Mutating a helical minibinder against a bacterial leucine zipper protein

The target was a leucine zipper domain-containing protein from Gammaproteobacteria, possibly a single domain of it. Its binding site was largely helical, comprising a hydrophobic patch edged by charged residues and a second surface of tryptophan, methionine and arginine side chains.

Target sequence: MNSHKHARLTPMGRALLVSRVLEMGWTVVAASHAAGISCRTGYKWLARFKAEGPSGLLDRSSRPRRMPRAMSAEEQSNLELLRRQRWPLWRIAMRAGRGMGTVSRCMKRLGLSRLASLEP

Starting binder, 87 residues: EEEEEEREELKKYLRRAREQLEQVKRQFRERRLSKEEARALWNLFKRWFDEMFPDEEDYEEEVKEFKEEMEEFKREIEEEKEKEKRR

This is the structural model for those sequences.
Amino acid sequence: MNSHKHARLTPMGRALLVSRVLEMGWTVVAASHAAGISCRTGYKWLARFKAEGPSGLLDRSSRPRRMPRAMSAEEQSNLELLRRQRWPLWRIAMRAGRGMGTVSRCMKRLGLSRLASLEP
Amino acid sequence: EEEEEEREELKKYLRRAREQLEQVKRQFRERRLSKEEARALWNLFKRWFDEMFPDEEDYEEEVKEFKEEMEEFKREIEEEKEKEKRR
Repeated sequence: MNSHKHARLTPMGRALLVSRVLEMGWTVVAASHAAGISCRTGYKWLARFKAEGPSGLLDRSSRPRRMPRAMSAEEQSNLELLRRQRWPLWRIAMRAGRGMGTVSRCMKRLGLSRLASLEP
Repeated sequence: EEEEEEREELKKYLRRAREQLEQVKRQFRERRLSKEEARALWNLFKRWFDEMFPDEEDYEEEVKEFKEEMEEFKREIEEEKEKEKRR
């Protein structure tokens, strides 16, 4: 049916909101107002996208996926060891029970985003 | 074994991402999205994809398929003439 902003925000509306903020330079306030939702809800969808990508914007059961949280130095070191064993980022995320976005940002901070960075 | 479970979770994850991409495609084909909006959504997916799957040489089949679907949609966006808004 139509994606009127008076209805509950659909997965498509969530994607449009996120793209306006991240790709078109809108503020969260402006994007949330255009979508007919609160800024708090707008920040929720941004956070889900950053953690889970497009699949995080779909309707889902009440069972939550793991939410991002601070990573201990020990956990970070364990993820680094996996990456240095040339594990792809998706596998590291699945093994660690962390969001793909969380692992990606961790690897970026370490300079390990690409396997080519591990070549001598 | 854990590796098989991890691959199954990847497949489920990408299937969900593909569902969202299909909604974008549908809305564009139905003239519910402007070309500018479709490009922004495509760029969002592309940036996400490149961050999550940076090592093209090692792509699983499902990752390759998703990449191909995105590239097809990009061509579709750029080849469409600007359409009138729905009345």

All structures were computed, and every statement about binding rests on a prediction rather than a measurement. Each variant was made from the working design, the best sequence at that point.

E6F+E36K was predicted to diminish binding. Binder Glu6, in helix 1, had formed salt bridges with target Arg91 and Arg95, which phenylalanine exchanged for contact with target Trp90. Binder Glu3 also lost its bridge, while Lys36 still lay against target Met24. The added aromatic contact may not have repaid the lost charge pairing.

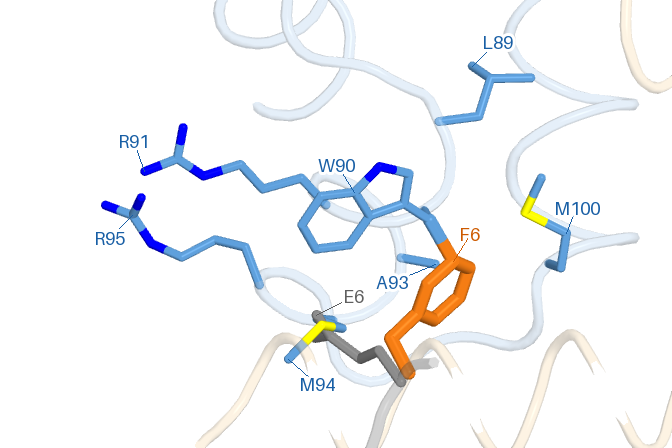
E6F near target Trp90, Arg91 and Arg95, with the old side chain gray, the new one orange and target residues blue. Here and below, any dashes link polar atoms that lie close in one sampled model; the text follows the consensus of the predictions, so the two can differ.

With E3K+L41M+E60K, predicted binding diminished sharply. Binder Glu3 had paired with target Arg91, Leu41 had rested on target Ala15, Leu16 and Ser19, and Glu60 on target Trp90. The variant could not be placed reliably, so charge repulsion and a poorly fitting methionine remained only possibilities.

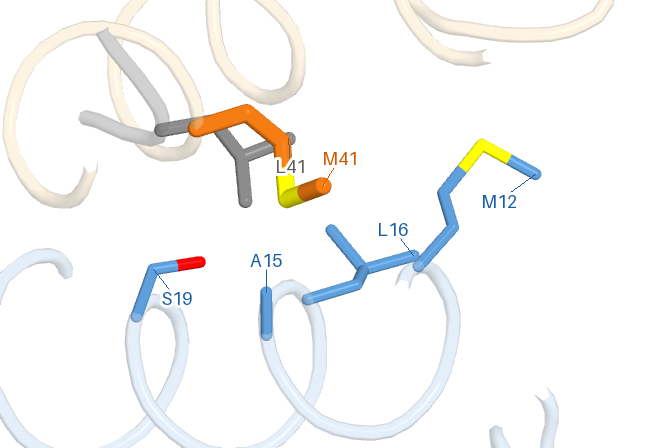
L41M beside target Ala15, Leu16 and Ser19.

E3I+Q20R+E60D greatly diminished predicted binding. Binder Gln20, in helix 1, had hydrogen-bonded to the backbone of target Pro11 and touched target Pro54. Arginine lost both contacts, and its charge plausibly suited this nonpolar patch poorly. Binder Ile3 could not bridge to target Arg91, and the shorter Asp60 scarcely reached target Trp90.

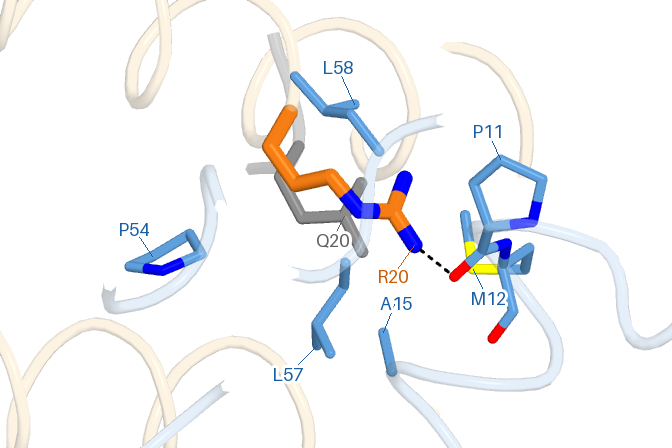
Q20R among target Pro11, Pro54 and Leu58.

E2T+N43R left predicted binding essentially unchanged. In helix 2, binder Arg43 formed a salt bridge with target Glu23, which asparagine had only touched, but Thr2 gave up the bridge to target Arg95. The effects may have cancelled, and the starting sequence was retained.

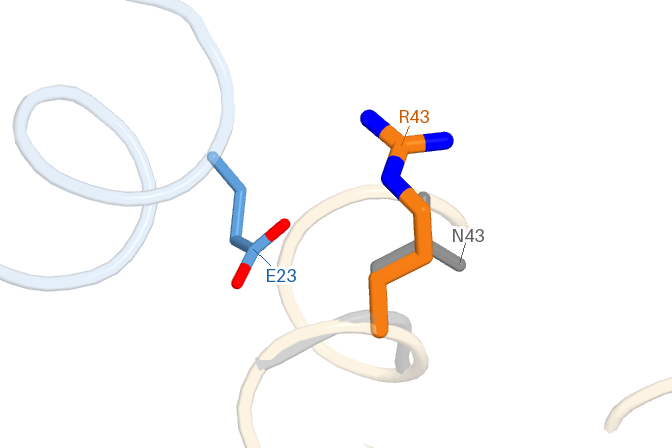
N43R beside target Glu23.

E2Y+Q27V+M52L was predicted to diminish binding severely. Binder Glu2 had paired with target Arg95, Gln27 had touched target Met12, and Met52 had covered target Met100, Gly101 and Ser104. No dependable complex emerged to show which change mattered.

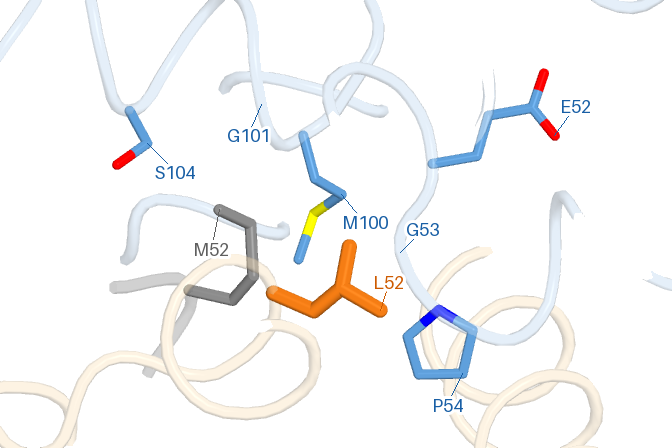
M52L laid onto the earlier design's pose, near target Met100, Gly101 and Ser104.

For E3Q+E37F+D55W, modelled binding was much diminished. All three mutations removed binder carboxylates that had paired with target arginines (Arg91, Arg20 and Arg83, respectively). The binder settled differently, with Phe37 against target Ser19, Glu23 and Phe49 and Trp55 against target Leu89 and Ser113, suggesting that the charges had helped to orient it.

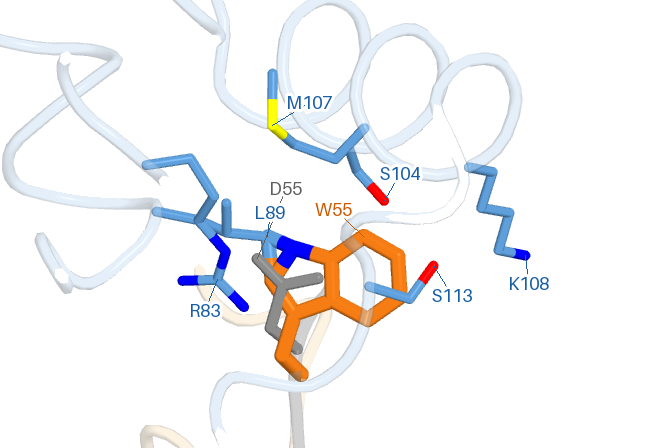
D55W near target Arg83, Leu89 and Ser113, with the old binder laid onto the new pose.

Y13Q+L44M+P54W heavily diminished predicted binding. Binder Leu44, in helix 2, had nestled among target Val18, Ser19, Leu22, Glu23 and Phe49, while binder Tyr13 and Pro54 had made hydrogen bonds to target Glu52 and Arg114. Flexible methionine may have replaced branched leucine poorly, but the variant's placement was too uncertain to tell.

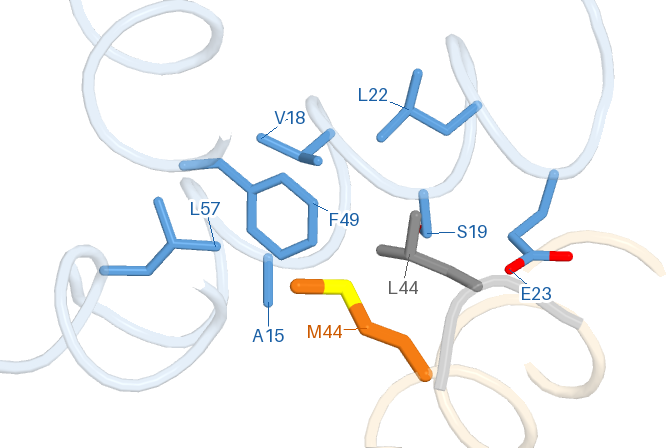
L44M among target Val18, Leu22 and Phe49.

N43R+M52N was predicted to boost binding and became the working design. Binder Arg43 again paired with target Glu23, a sensible match of opposite charges, while the smaller Asn52 kept contact with target Met100 but left Gly101 and Ser104. The new bridge may have helped, although N43R had brought no net gain alongside E2T and neither mutation was tested alone.

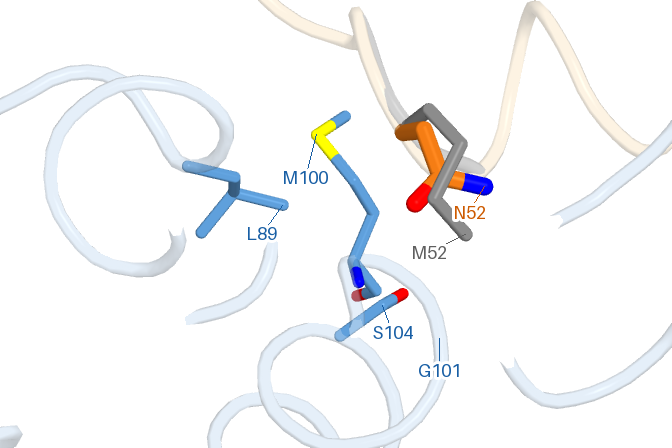
M52N near target Met100, Gly101 and Ser104.

Under L10M+E56M, predicted binding diminished steeply. Binder Met10 touched target Trp90 as leucine had, and loop residue 56, previously without a stable contact, reached target Pro88. Hydrogen bonds from binder Tyr13 and Ala17 to target Glu52 and Ser55 disappeared, hinting that helix 1 had shifted.

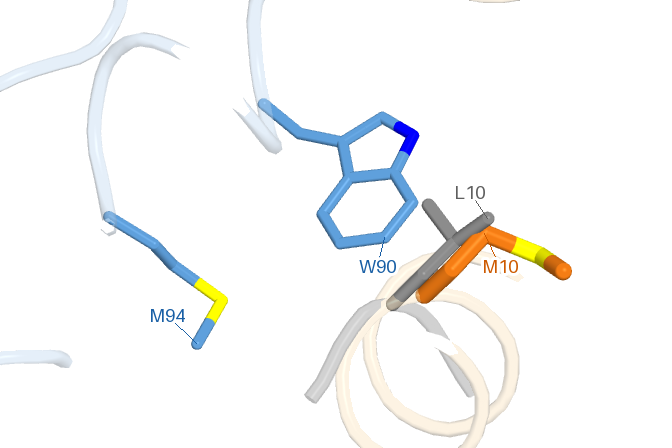
L10M beside target Trp90 and Met94.

Q20L+E56M+E80R made little difference to predicted binding and was not kept. Binder Leu20 lost glutamine's hydrogen bond to target Pro11 but added contacts with target Ala15 and Leu57, perhaps a fair exchange in so hydrophobic a patch. Binder Met56 and Arg80 made no lasting contact.

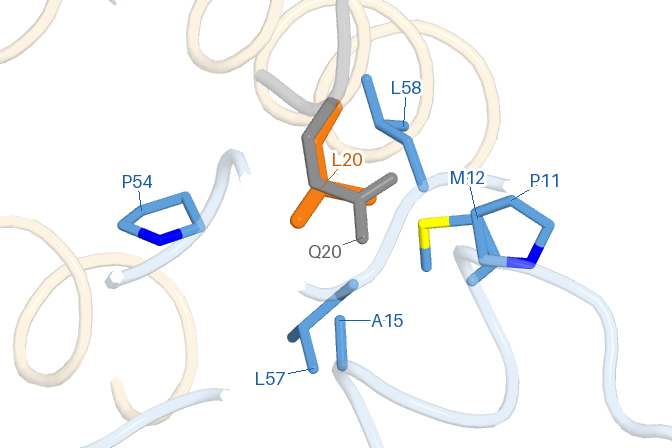
Q20L among target Pro11, Ala15, Leu57 and Leu58.

L10M+Y13I+E56M was expected to diminish binding greatly. Binder Tyr13 had hydrogen-bonded to target Glu52 and Ser55 and leaned on target Met94 and Met100, whereas isoleucine met target Pro64 instead. Binder Met10 lost target Trp90 and Met56 reached target Met100, which suggested a rearranged interface.

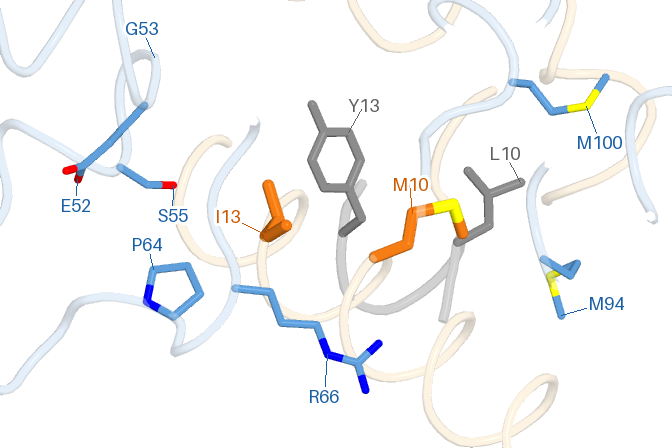
Y13I+L10M near target Glu52, Ser55, Pro64 and Met100.

Predicted binding held roughly level with Q20L+E56M+M70L, and the working design stood. Binder Leu20 again traded a hydrogen bond for nonpolar contact with target Leu57. Neither Met56 nor Leu70, in the binder's third helix, engaged the target consistently.

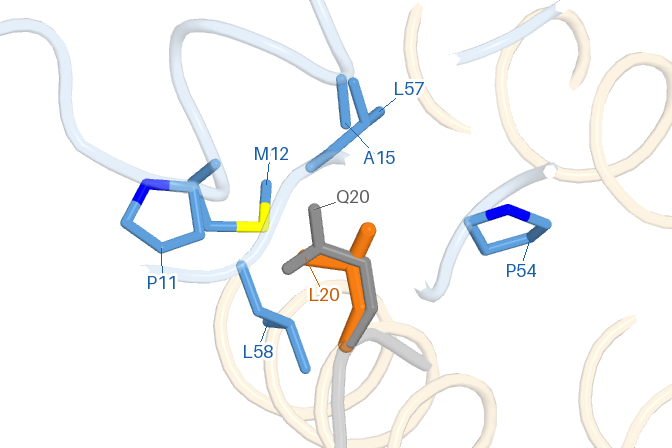
Q20L beside target Pro11, Pro54 and Leu57.

E6L+L33I+R47F strongly diminished computed binding. The binder lost the charges that had linked Glu6 to target Arg91 and Arg47 to target Glu23, and its side chain against target Met12 changed shape. Lost salt bridges were a reasonable explanation, though no trustworthy arrangement was available to check it.

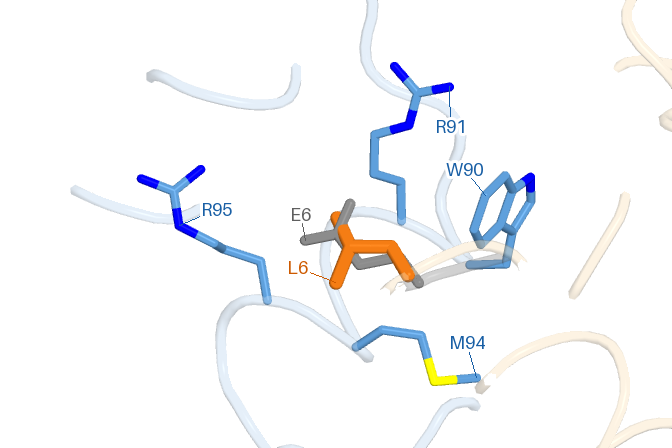
E6L near target Arg91, Met94 and Arg95.

With L41I+E51I+N52Y, binding was predicted to diminish drastically. These helix 2 positions had contacted the target around Leu16, at Ser104 and at Met100, respectively, and their new contacts could not be established. Beta-branched isoleucine favors helices less than leucine does, and tyrosine is far bulkier than asparagine, so either property might have contributed.

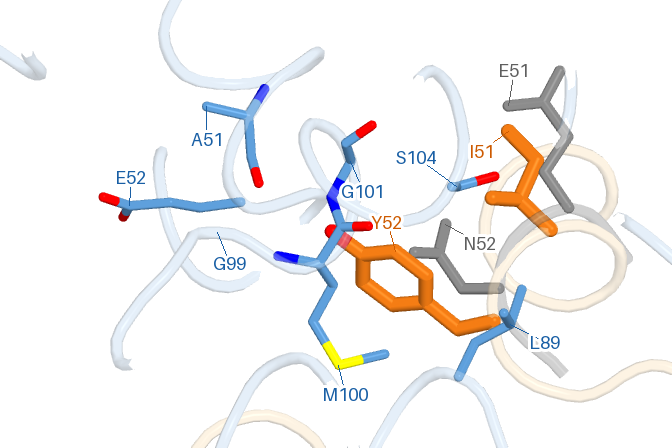
N52Y+E51I laid onto the earlier design's pose, near target Met100 and Ser104.

Y13I+Q20L had no appreciable effect on predicted binding and was set aside. Binder Ile13 retained only target Met100 among tyrosine's partners, while Leu20 extended to target Ala15 and Leu57. Better packing at position 20 may have offset the losses at 13.

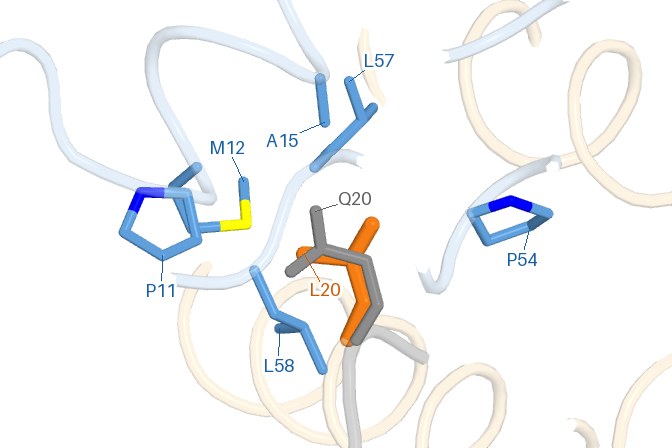
Q20L among target Ala15, Pro54 and Leu57.

Y13I+E56M diminished predicted binding by a wide margin. Binder Ile13 touched only target Met94, Met56 reached target Trp90, and Arg43 lost its bridge to target Glu23. Comparison with the preceding variant suggested that Met56 was harmful here, that Leu20 had been protective, or both.

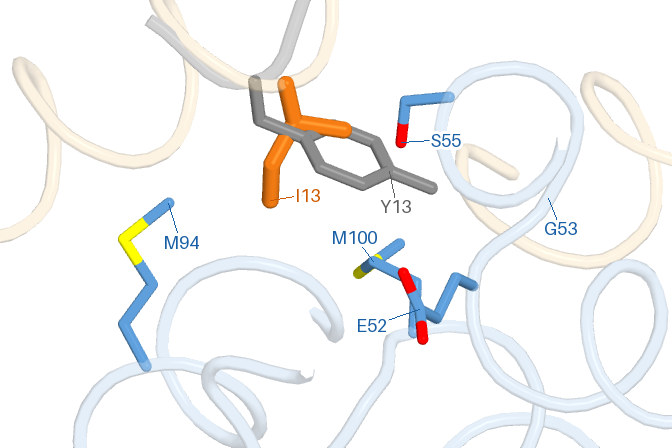
Y13I near target Glu52, Ser55 and Met94.

For L44Q+P54Q, predicted binding was severely diminished. Binder Leu44 had occupied the patch around target Val18, Leu22 and Phe49, and binder Pro54 had touched target Leu89. No reliable binding mode was found, but burying a polar amide and loosening the loop could each have been costly.

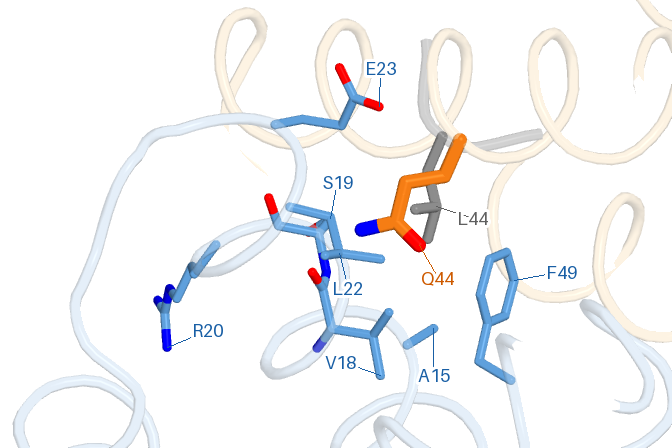
L44Q laid onto the earlier design's pose, among target Val18, Leu22 and Phe49.

L10M+Q20L+R87Q boosted predicted binding and was carried forward as the working design. Binder Leu20 lay against target Pro11, Pro54, Leu58 and, unlike glutamine, Leu57. Binder Met10 stayed on target Trp90, and Gln87 had no stable partner. Elsewhere, binder Gln23 reached target Met12 and Arg43 hydrogen-bonded to the backbone of target Glu23, while Tyr13 lost target Glu52. Hydrophobic packing may have contributed, but similar gains had appeared in neutral variants, so the contacts did not fully explain the improvement.

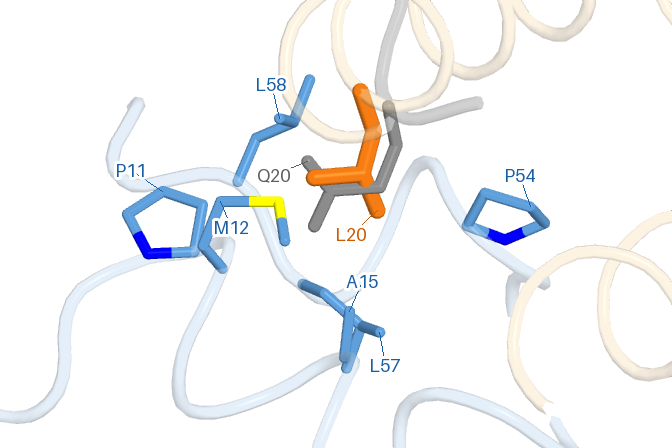
Q20L among target Pro11, Pro54, Leu57 and Leu58.

A17M+W48Q+E51Y was predicted to diminish binding sharply. Binder Ala17 and Trp48 had both rested on target Pro54, with Trp48 also covering target Gly53, whereas Glu51 had no persistent contact. Crowding at position 17 or loss of the broad indole ring could have spoiled this fit, although the new complex was too uncertain to interpret.

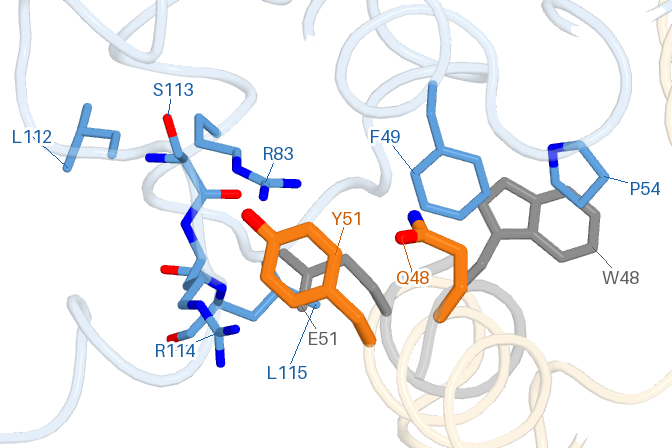
W48Q+E51Y laid onto the earlier design's pose, with target Phe49, Pro54 and Arg114.

The best design overall carried L10M+Q20L+N43R+M52N+R87Q. Its interface was modelled with confidence, and it was predicted to bind far better than the start.

Final sequence: EEEEEEREEMKKYLRRARELLEQVKRQFRERRLSKEEARALWRLFKRWFDENFPDEEDYEEEVKEFKEEMEEFKREIEEEKEKEKRQ

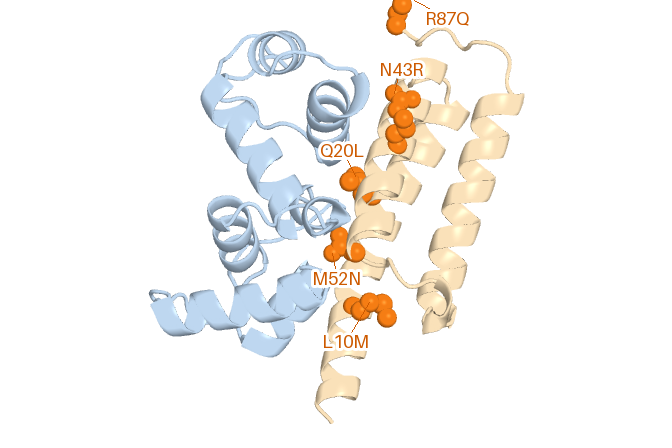
The final complex, with the target pale blue, the binder pale orange and side chains that differ from the start as orange spheres.

The predictions favored a nonpolar binder face across the target's hydrophobic patch. This meant leucines at binder positions 41 and 44 against the target helix spanning Ala15 to Leu22, and small Ala17 with aromatic Phe45 and Trp48 around target Pro54. At binder position 20, leucine appeared only in neutral or improved variants, whereas arginine accompanied a large loss. Binder Met10 and Asn52 sat against target Trp90.

Around that face, the predictions favored complementary charge: glutamate at binder position 6 for target Arg91 and Arg95, glutamate at 37 for target Arg20, and arginines at 43 and 47 for target Glu23. They disfavored variants that replaced these charges with hydrophobic groups, altered binder Leu41, Leu44 or Trp48, or introduced Ile13 or Met56 without Leu20. Because every variant combined mutations, these preferences for individual positions remained inferences.